# An antibody against an XRE family regulator

An arginine at the end of a helix is the landmark of this site on an XRE family transcriptional regulator from Conexibacter. Around it lie alanines, short loops and charged helical surfaces. Every structure and outcome here is computed, and none comes from a binding measurement.

Target sequence: MAEPLHRERRALAIAVRELRARRALKQEEVGEAAGLGRNYLTTLESGRTNPSFDALVRIASGLGVPLSELTRIYEERLDD

Starting antibody Fv: VH: QVQLVQSGAEVKKPGSSVKVSCKASGYTDTNYTISWVRQAPGQGLEYLGIINMKNLDTNYNEKFKGRVTITADKSTSTAYMELSSLRSEDTAVYYCARDPLIPYDNFIRLEVWGQGTMVTVSS VL: DVVMTQSPLSLPVTLGQPASISCRSSQSLVDGEGISILYWFQQRPGQSPRRLIYKVSNRASGVPDRFSGSGSGTDFTLKISRVEAEDVGVYYCMQSLEFPPTFGQGTKLEIK

The predicted pose of the binder on its target:
């Protein structure tokens, strides 16, 4: 049984929160813009969600950034 | 065309508060952010914080968290910055600046600036 | 916070001559697409700042082509090919990759 991706999910949560805060965006607005529902980002930012690739693309779009920027911050936060 | 018009100069005593307004004209939607930046006399620029005019949520430079409060009135397209517990070091011109929310580029750019509001803190 | 360091802080220039202003950041300003998130502002005497250059090298609307920007990563340069009297003022670099945006100290350009 594979270990949970705790470190990776935490880094993603931080990256999403940082990108959202850059322009003071709310979780529910980003979730709605991404077509993922109002509560999706709340769950994701708690570090307990394993999003699909499609969800990541949609989250990046809802945040107003290319996916490459989301993944850049994610990788920088993996060891924070 | 697009203008940010700020309230007039203020003279304040140490320990008091000041509230500066920034009215956006030429816009009717709220899909933009207003940032606040200050400049002490003969000095450089310092970023204070941002408000999203659509949802009214904020983000502050940590150096000013607890003393600065940014609010807005969507019906008048006006943002406000309030700085409390004023000290002589807070003497500065306070600027607002606007950025639209656009896809694939959410960086703060400070695209359009207000004319500035001089705040003087003296006894 | 990302520290932005400008040099020189004072820049006297003869009319018609070139000017060059340096800006360095304490960390890389490169985003996920390989673009450095670095802006230049001009503040003429008695006026609000205005944006000159966005994302290193792109002139803002209405900015003359004698202004050019270059650099990447941590080292950036603003050049004026021929200084005119209207160019007098203070020039600031700003990074916006990391919140809060931070500015260089400014470079005061004067006609000597």

Antibody residues are marked HC (heavy chain) or LC (light chain), and unmarked residues, like that arginine, R23, belong to the target. Numbering is sequential along each chain. Each round modifies the baseline, the best design so far.

## CDR-L1 opposite S68 and E69

Round 1 makes the replacement LC G32->S, and predicted binding is much weaker. The glycine's backbone hydrogen-bonds to S68 and E69. With serine, the antibody has no reliable modelled placement, so the cause is unclear.

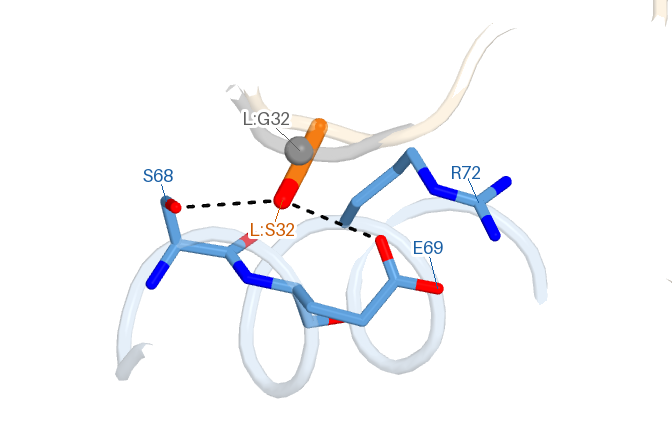
LC G32->S beside S68, E69 and R72, with the old residue gray, the new one orange and the target's residues blue. Dashes in these pictures mark polar contacts in a single prediction; a bond that most other predictions lack is treated as absent in the text.

Round 2 tries LC G32->W, and predicted affinity decreases sharply. Again no dependable pose emerges. A bulky indole may not fit where the glycine backbone approaches the helix so closely.

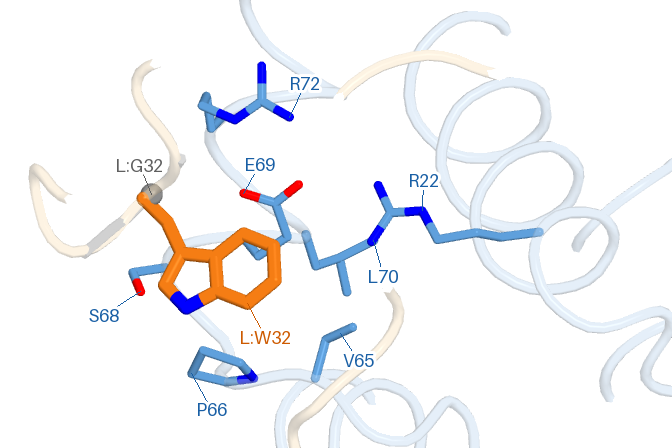
LC G32->W, laid onto the baseline pose, near P66, S68, E69 and R72.

## Heavy-chain loops around R23

In round 3, HC D57->G gives a better predicted binder. The aspartate rests against K26, whereas glycine only grazes A24 and K26. New backbone hydrogen bonds run from HC N55 to K26 and from LC L97 to R22, although HC N52 loses its bond to A24. Removing the side chain may let CDR-H2 settle more comfortably. The glycine joins the baseline.

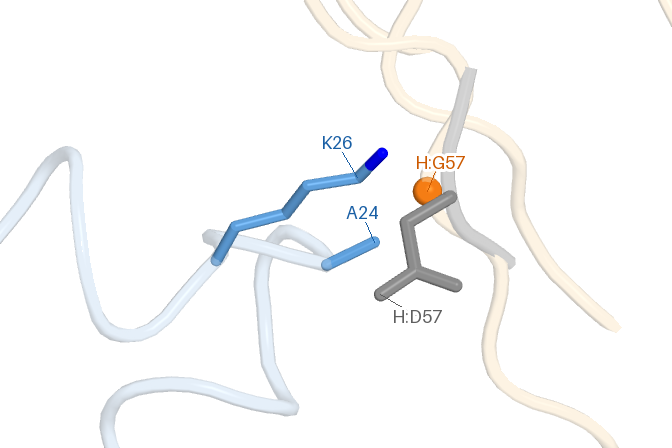
HC D57->G with A24 and K26.

Round 4 tests HC D105->N, and the modelled interface deteriorates. The aspartate shares a backbone-to-backbone hydrogen bond with G64, while the neutral asparagine merely brushes R23 and G64. HC T33 and HC I50 also stop packing against R23, suggesting a shift beyond CDR-H3. The aspartate stays.

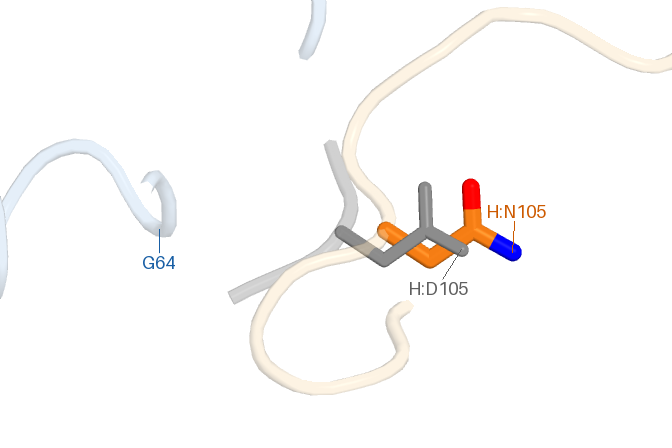
HC D105->N beside G64.

Round 5 introduces HC N59->I, which is predicted to be very harmful. Asparagine touches A21 and hydrogen-bonds to its backbone. Isoleucine lies against A21 and A24 but cannot make that bond, and HC T33 and HC I50 again lose their packing with R23. These losses apparently outweigh the nonpolar contact in this baseline, which stands.

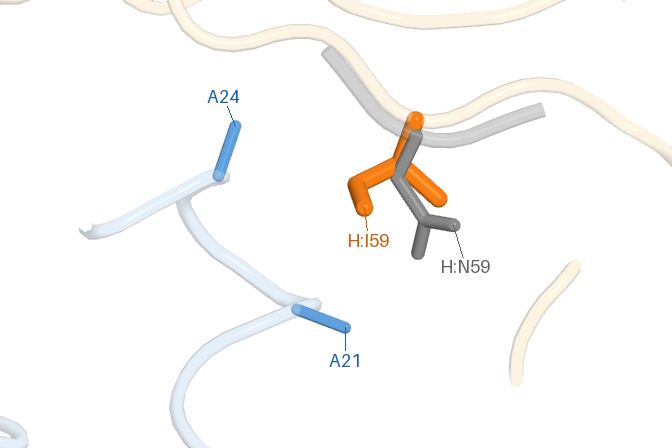
HC N59->I with A21 and A24.

## The G64 loop and the adjoining helix

Round 6 combines HC P103->S + LC G32->S + LC E98->Y, and predicted affinity increases. LC S32 keeps a backbone bond to E69 and adds packing and side-chain hydrogen bonds with S68 and E69. LC Y98 gives up the glutamate's salt bridge to R77, but removes a negative charge near E18 and E76 and hydrogen-bonds to R72 and E76. HC S103 has no lasting contact where proline skimmed G64.

All three replacements are kept, and none can take sole credit. Since LC G32->S fares badly alone, its effect appears to depend on the surrounding sequence.

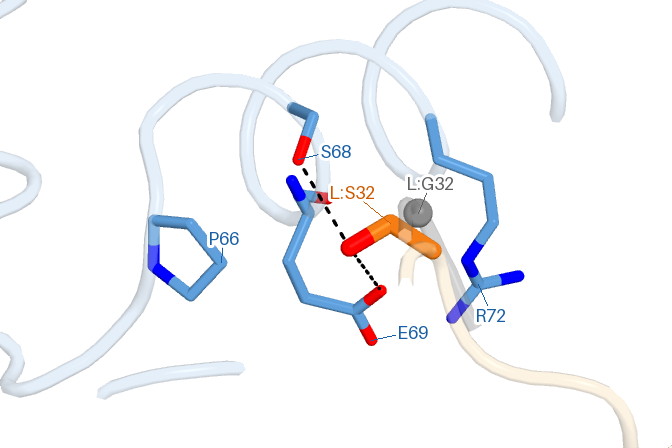
LC G32->S with P66, S68, E69 and R72.

With HC N52->L + HC N106->H + LC S32->T, round 7 yields a far poorer predicted binder. In the baseline, HC N52 hydrogen-bonds to the R23 backbone, HC N106 to R22 and the G64 backbone, and LC S32 to S68 and E69. Leucine cannot supply a side-chain hydrogen bond, and histidine and threonine add bulk. The variant cannot be placed reliably, however, and the blame cannot be divided.

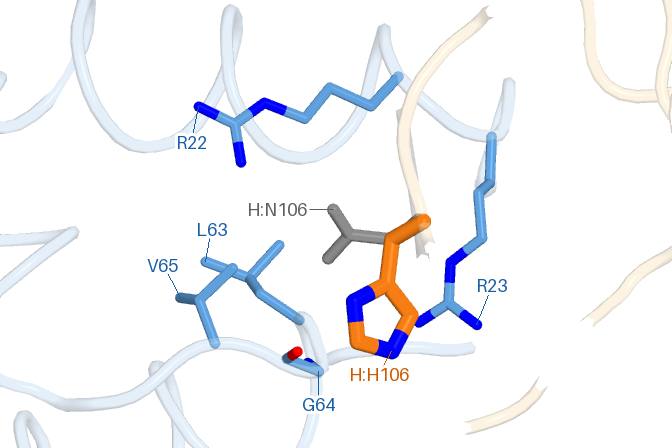
HC N106->H, laid onto the baseline pose, near R22, R23, L63, G64 and V65.

## CDR-H2 and neighbouring loops

Round 8 returns to HC N59->I, and predicted binding is stronger. In this baseline the asparagine only touches A21, without the hydrogen bond it has in round 5. Isoleucine spreads across R20, A21 and A24, and HC I108 gains contact with R22. With no bond left to sacrifice, covering the small nonpolar alanines plausibly becomes a net gain. The isoleucine is carried forward.

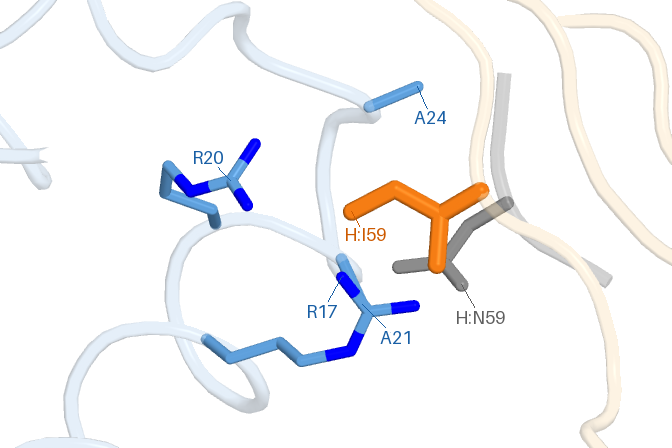
HC N59->I with R17, R20, A21 and A24.

Round 9 makes HC N55->Y, and the modelled interface deteriorates severely. The asparagine hydrogen-bonds to E29 and, through its backbone, to K26. The tyrosine variant finds no trustworthy pose, perhaps because its ring is too large for this close polar contact.

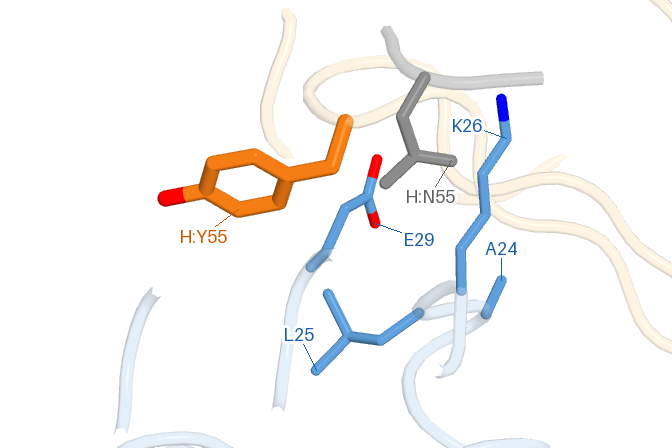
HC N55->Y with A24, L25, K26 and E29.

Round 10 pairs HC N55->S + HC D105->N, and the modelled interface improves. The smaller serine packs less against E29 but preserves the bonds to K26 and E29. HC D105 has no steady contact in this baseline, while HC N105 pairs its backbone with that of G64. Nearby, HC Y104 settles against V65 and P66, and the HC S103 backbone bonds to R23, though HC N106 loses its G64 bond and HC T33 its R23 packing.

Both replacements enter the baseline. The contrast with round 4 could reflect either HC S55 or the changes adopted in between.

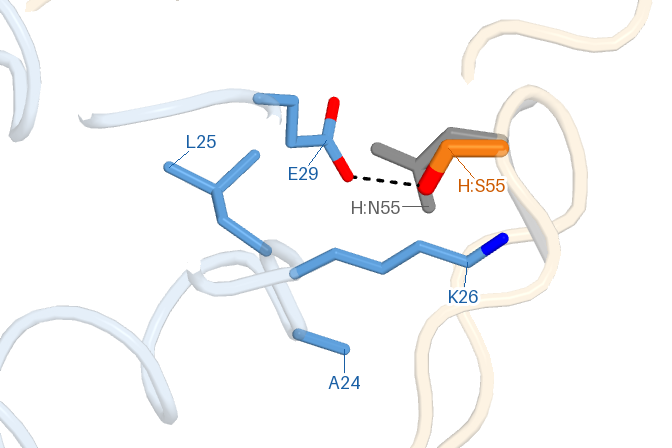
HC N55->S with A24, L25, K26 and E29.

In round 11, HC I51->Y + LC F99->N makes predicted binding much weaker. HC I51 hardly reaches A24, but LC F99 lies against E18 and A21 and bonds to E18 through its backbone. The variant has no convincing placement. Losing the phenyl ring, crowding CDR-H2 with tyrosine, or both could be responsible.

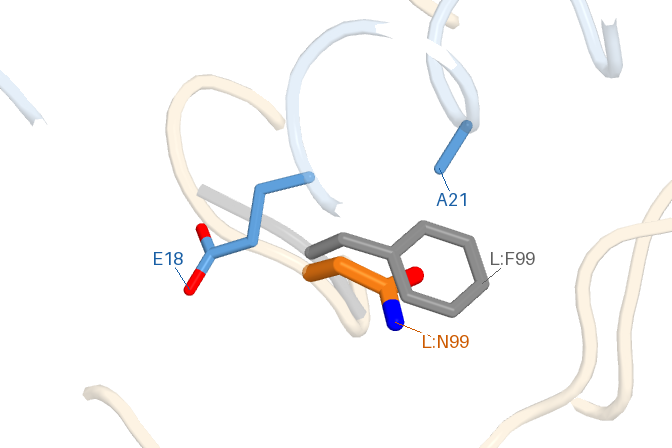
LC F99->N, laid onto the baseline pose, near E18 and A21.

Round 12 brings HC I51->N + HC N105->S, and predicted affinity decreases. HC position 51 remains marginal to A24, while HC S105 loses the backbone bond to G64. The HC S103 bond to R23 and the HC Y104 packing against V65 and P66 also disappear. CDR-H3 seems to loosen despite some packing gained elsewhere, but neither replacement is tested alone. Both are dropped.

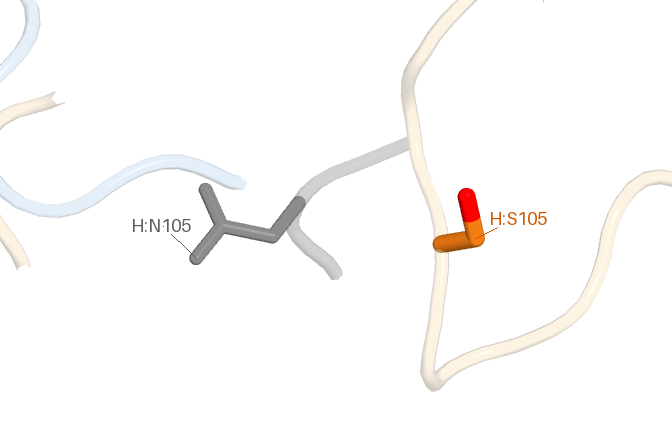
HC N105->S, with the old binder laid onto the new pose and no target residue near enough to draw.

## The CDR-L1 and CDR-H2 flanks

Round 13 tries LC D31->N, giving a far poorer predicted binder. The aspartate only grazes E69 and R72, yet its neutral counterpart leaves the pose uncertain. Such slight contacts do not explain so large a loss.

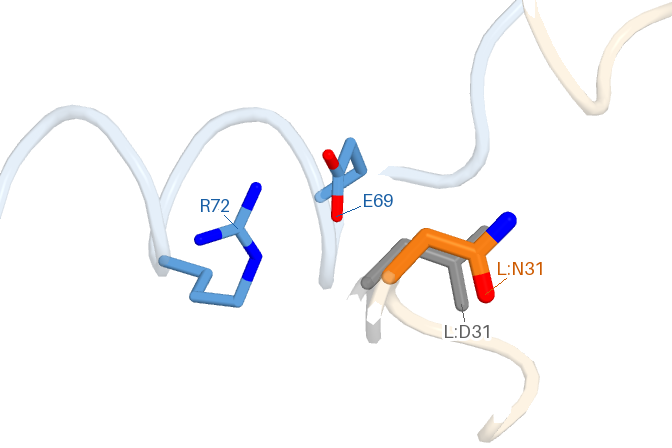
LC D31->N, laid onto the baseline pose, near E69 and R72.

Round 14 tests HC I59->Y, which is predicted to be harmless but no real help. Tyrosine retains the isoleucine's packing with R20 and A21, reaches A24, and hydrogen-bonds to R20 and the L25 backbone. LC Y98 gains a bond to E76 as LC F99 loses its bond to E18. Added contacts need not strengthen predicted binding, and isoleucine stays.

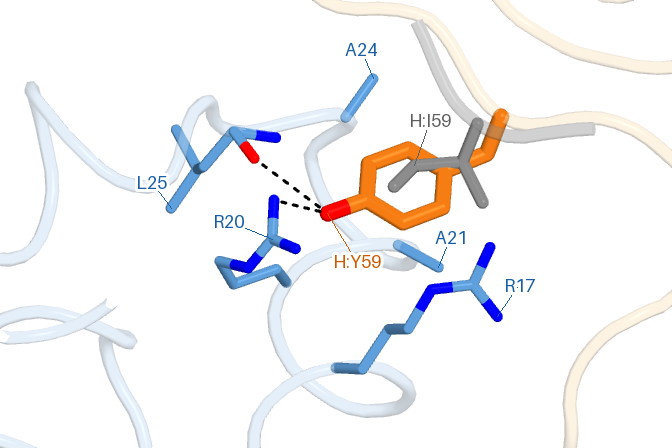
HC I59->Y with R17, R20, A21, A24 and L25.

Round 15 makes HC G57->S, and predicted affinity decreases steeply. Where glycine scarcely meets the target, serine presses against K26 and hydrogen-bonds to the A24 and K26 backbones. These contacts do not account for the loss. Since glycine also outperforms aspartate, the loop may need its small size or backbone freedom.

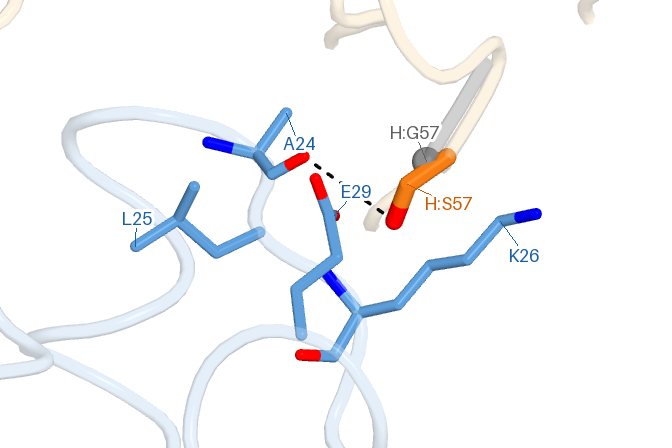
HC G57->S with A24, L25, K26 and E29.

## The whole interface

The best design is the baseline from round 10, a far better predicted binder than the start. It carries HC N55->S + HC D57->G + HC N59->I + HC P103->S + HC D105->N + LC G32->S + LC E98->Y.

Final sequence: VH: QVQLVQSGAEVKKPGSSVKVSCKASGYTDTNYTISWVRQAPGQGLEYLGIINMKSLGTIYNEKFKGRVTITADKSTSTAYMELSSLRSEDTAVYYCARDPLISYNNFIRLEVWGQGTMVTVSS VL: DVVMTQSPLSLPVTLGQPASISCRSSQSLVDSEGISILYWFQQRPGQSPRRLIYKVSNRASGVPDRFSGSGSGTDFTLKISRVEAEDVGVYYCMQSLYFPPTFGQGTKLEIK

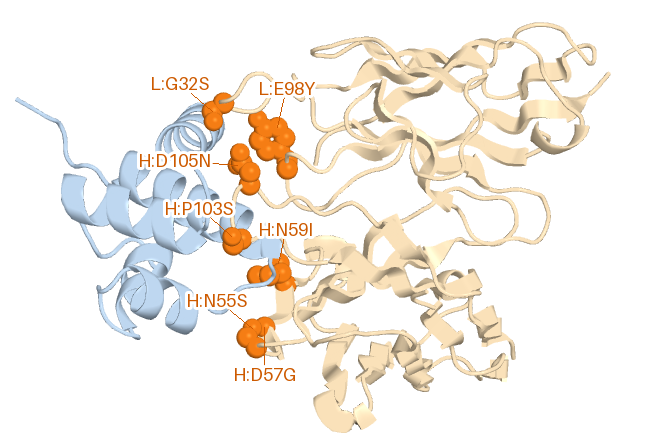
The final complex, with the target pale blue, the binder pale orange and side chains that differ from the start as orange spheres.

The predictions favor a binder that surrounds R22 and R23, with HC N52 and HC N106 bonding to their backbones and nonpolar HC L101 and HC F107 packing against them. Alongside, aromatic HC Y104 and the HC N105 backbone hold the G64 loop. In CDR-H2, they favor a small polar residue at HC 55 facing E29, glycine at HC 57, and isoleucine or tyrosine at HC 59 over R20 and A21. The preferred light chain retains LC D31, sets LC S32 against S68 and E69, offers neutral LC Y98 to R72, and covers E18 and A21 with LC F99.

The predictions argue against large rings at LC 32 and HC 55, a side chain at HC 57, and asparagine at LC 31. They also caution against judging a replacement in only one setting: LC S32, HC I59 and HC N105 each weaken predicted binding in one background, yet all belong to the best design.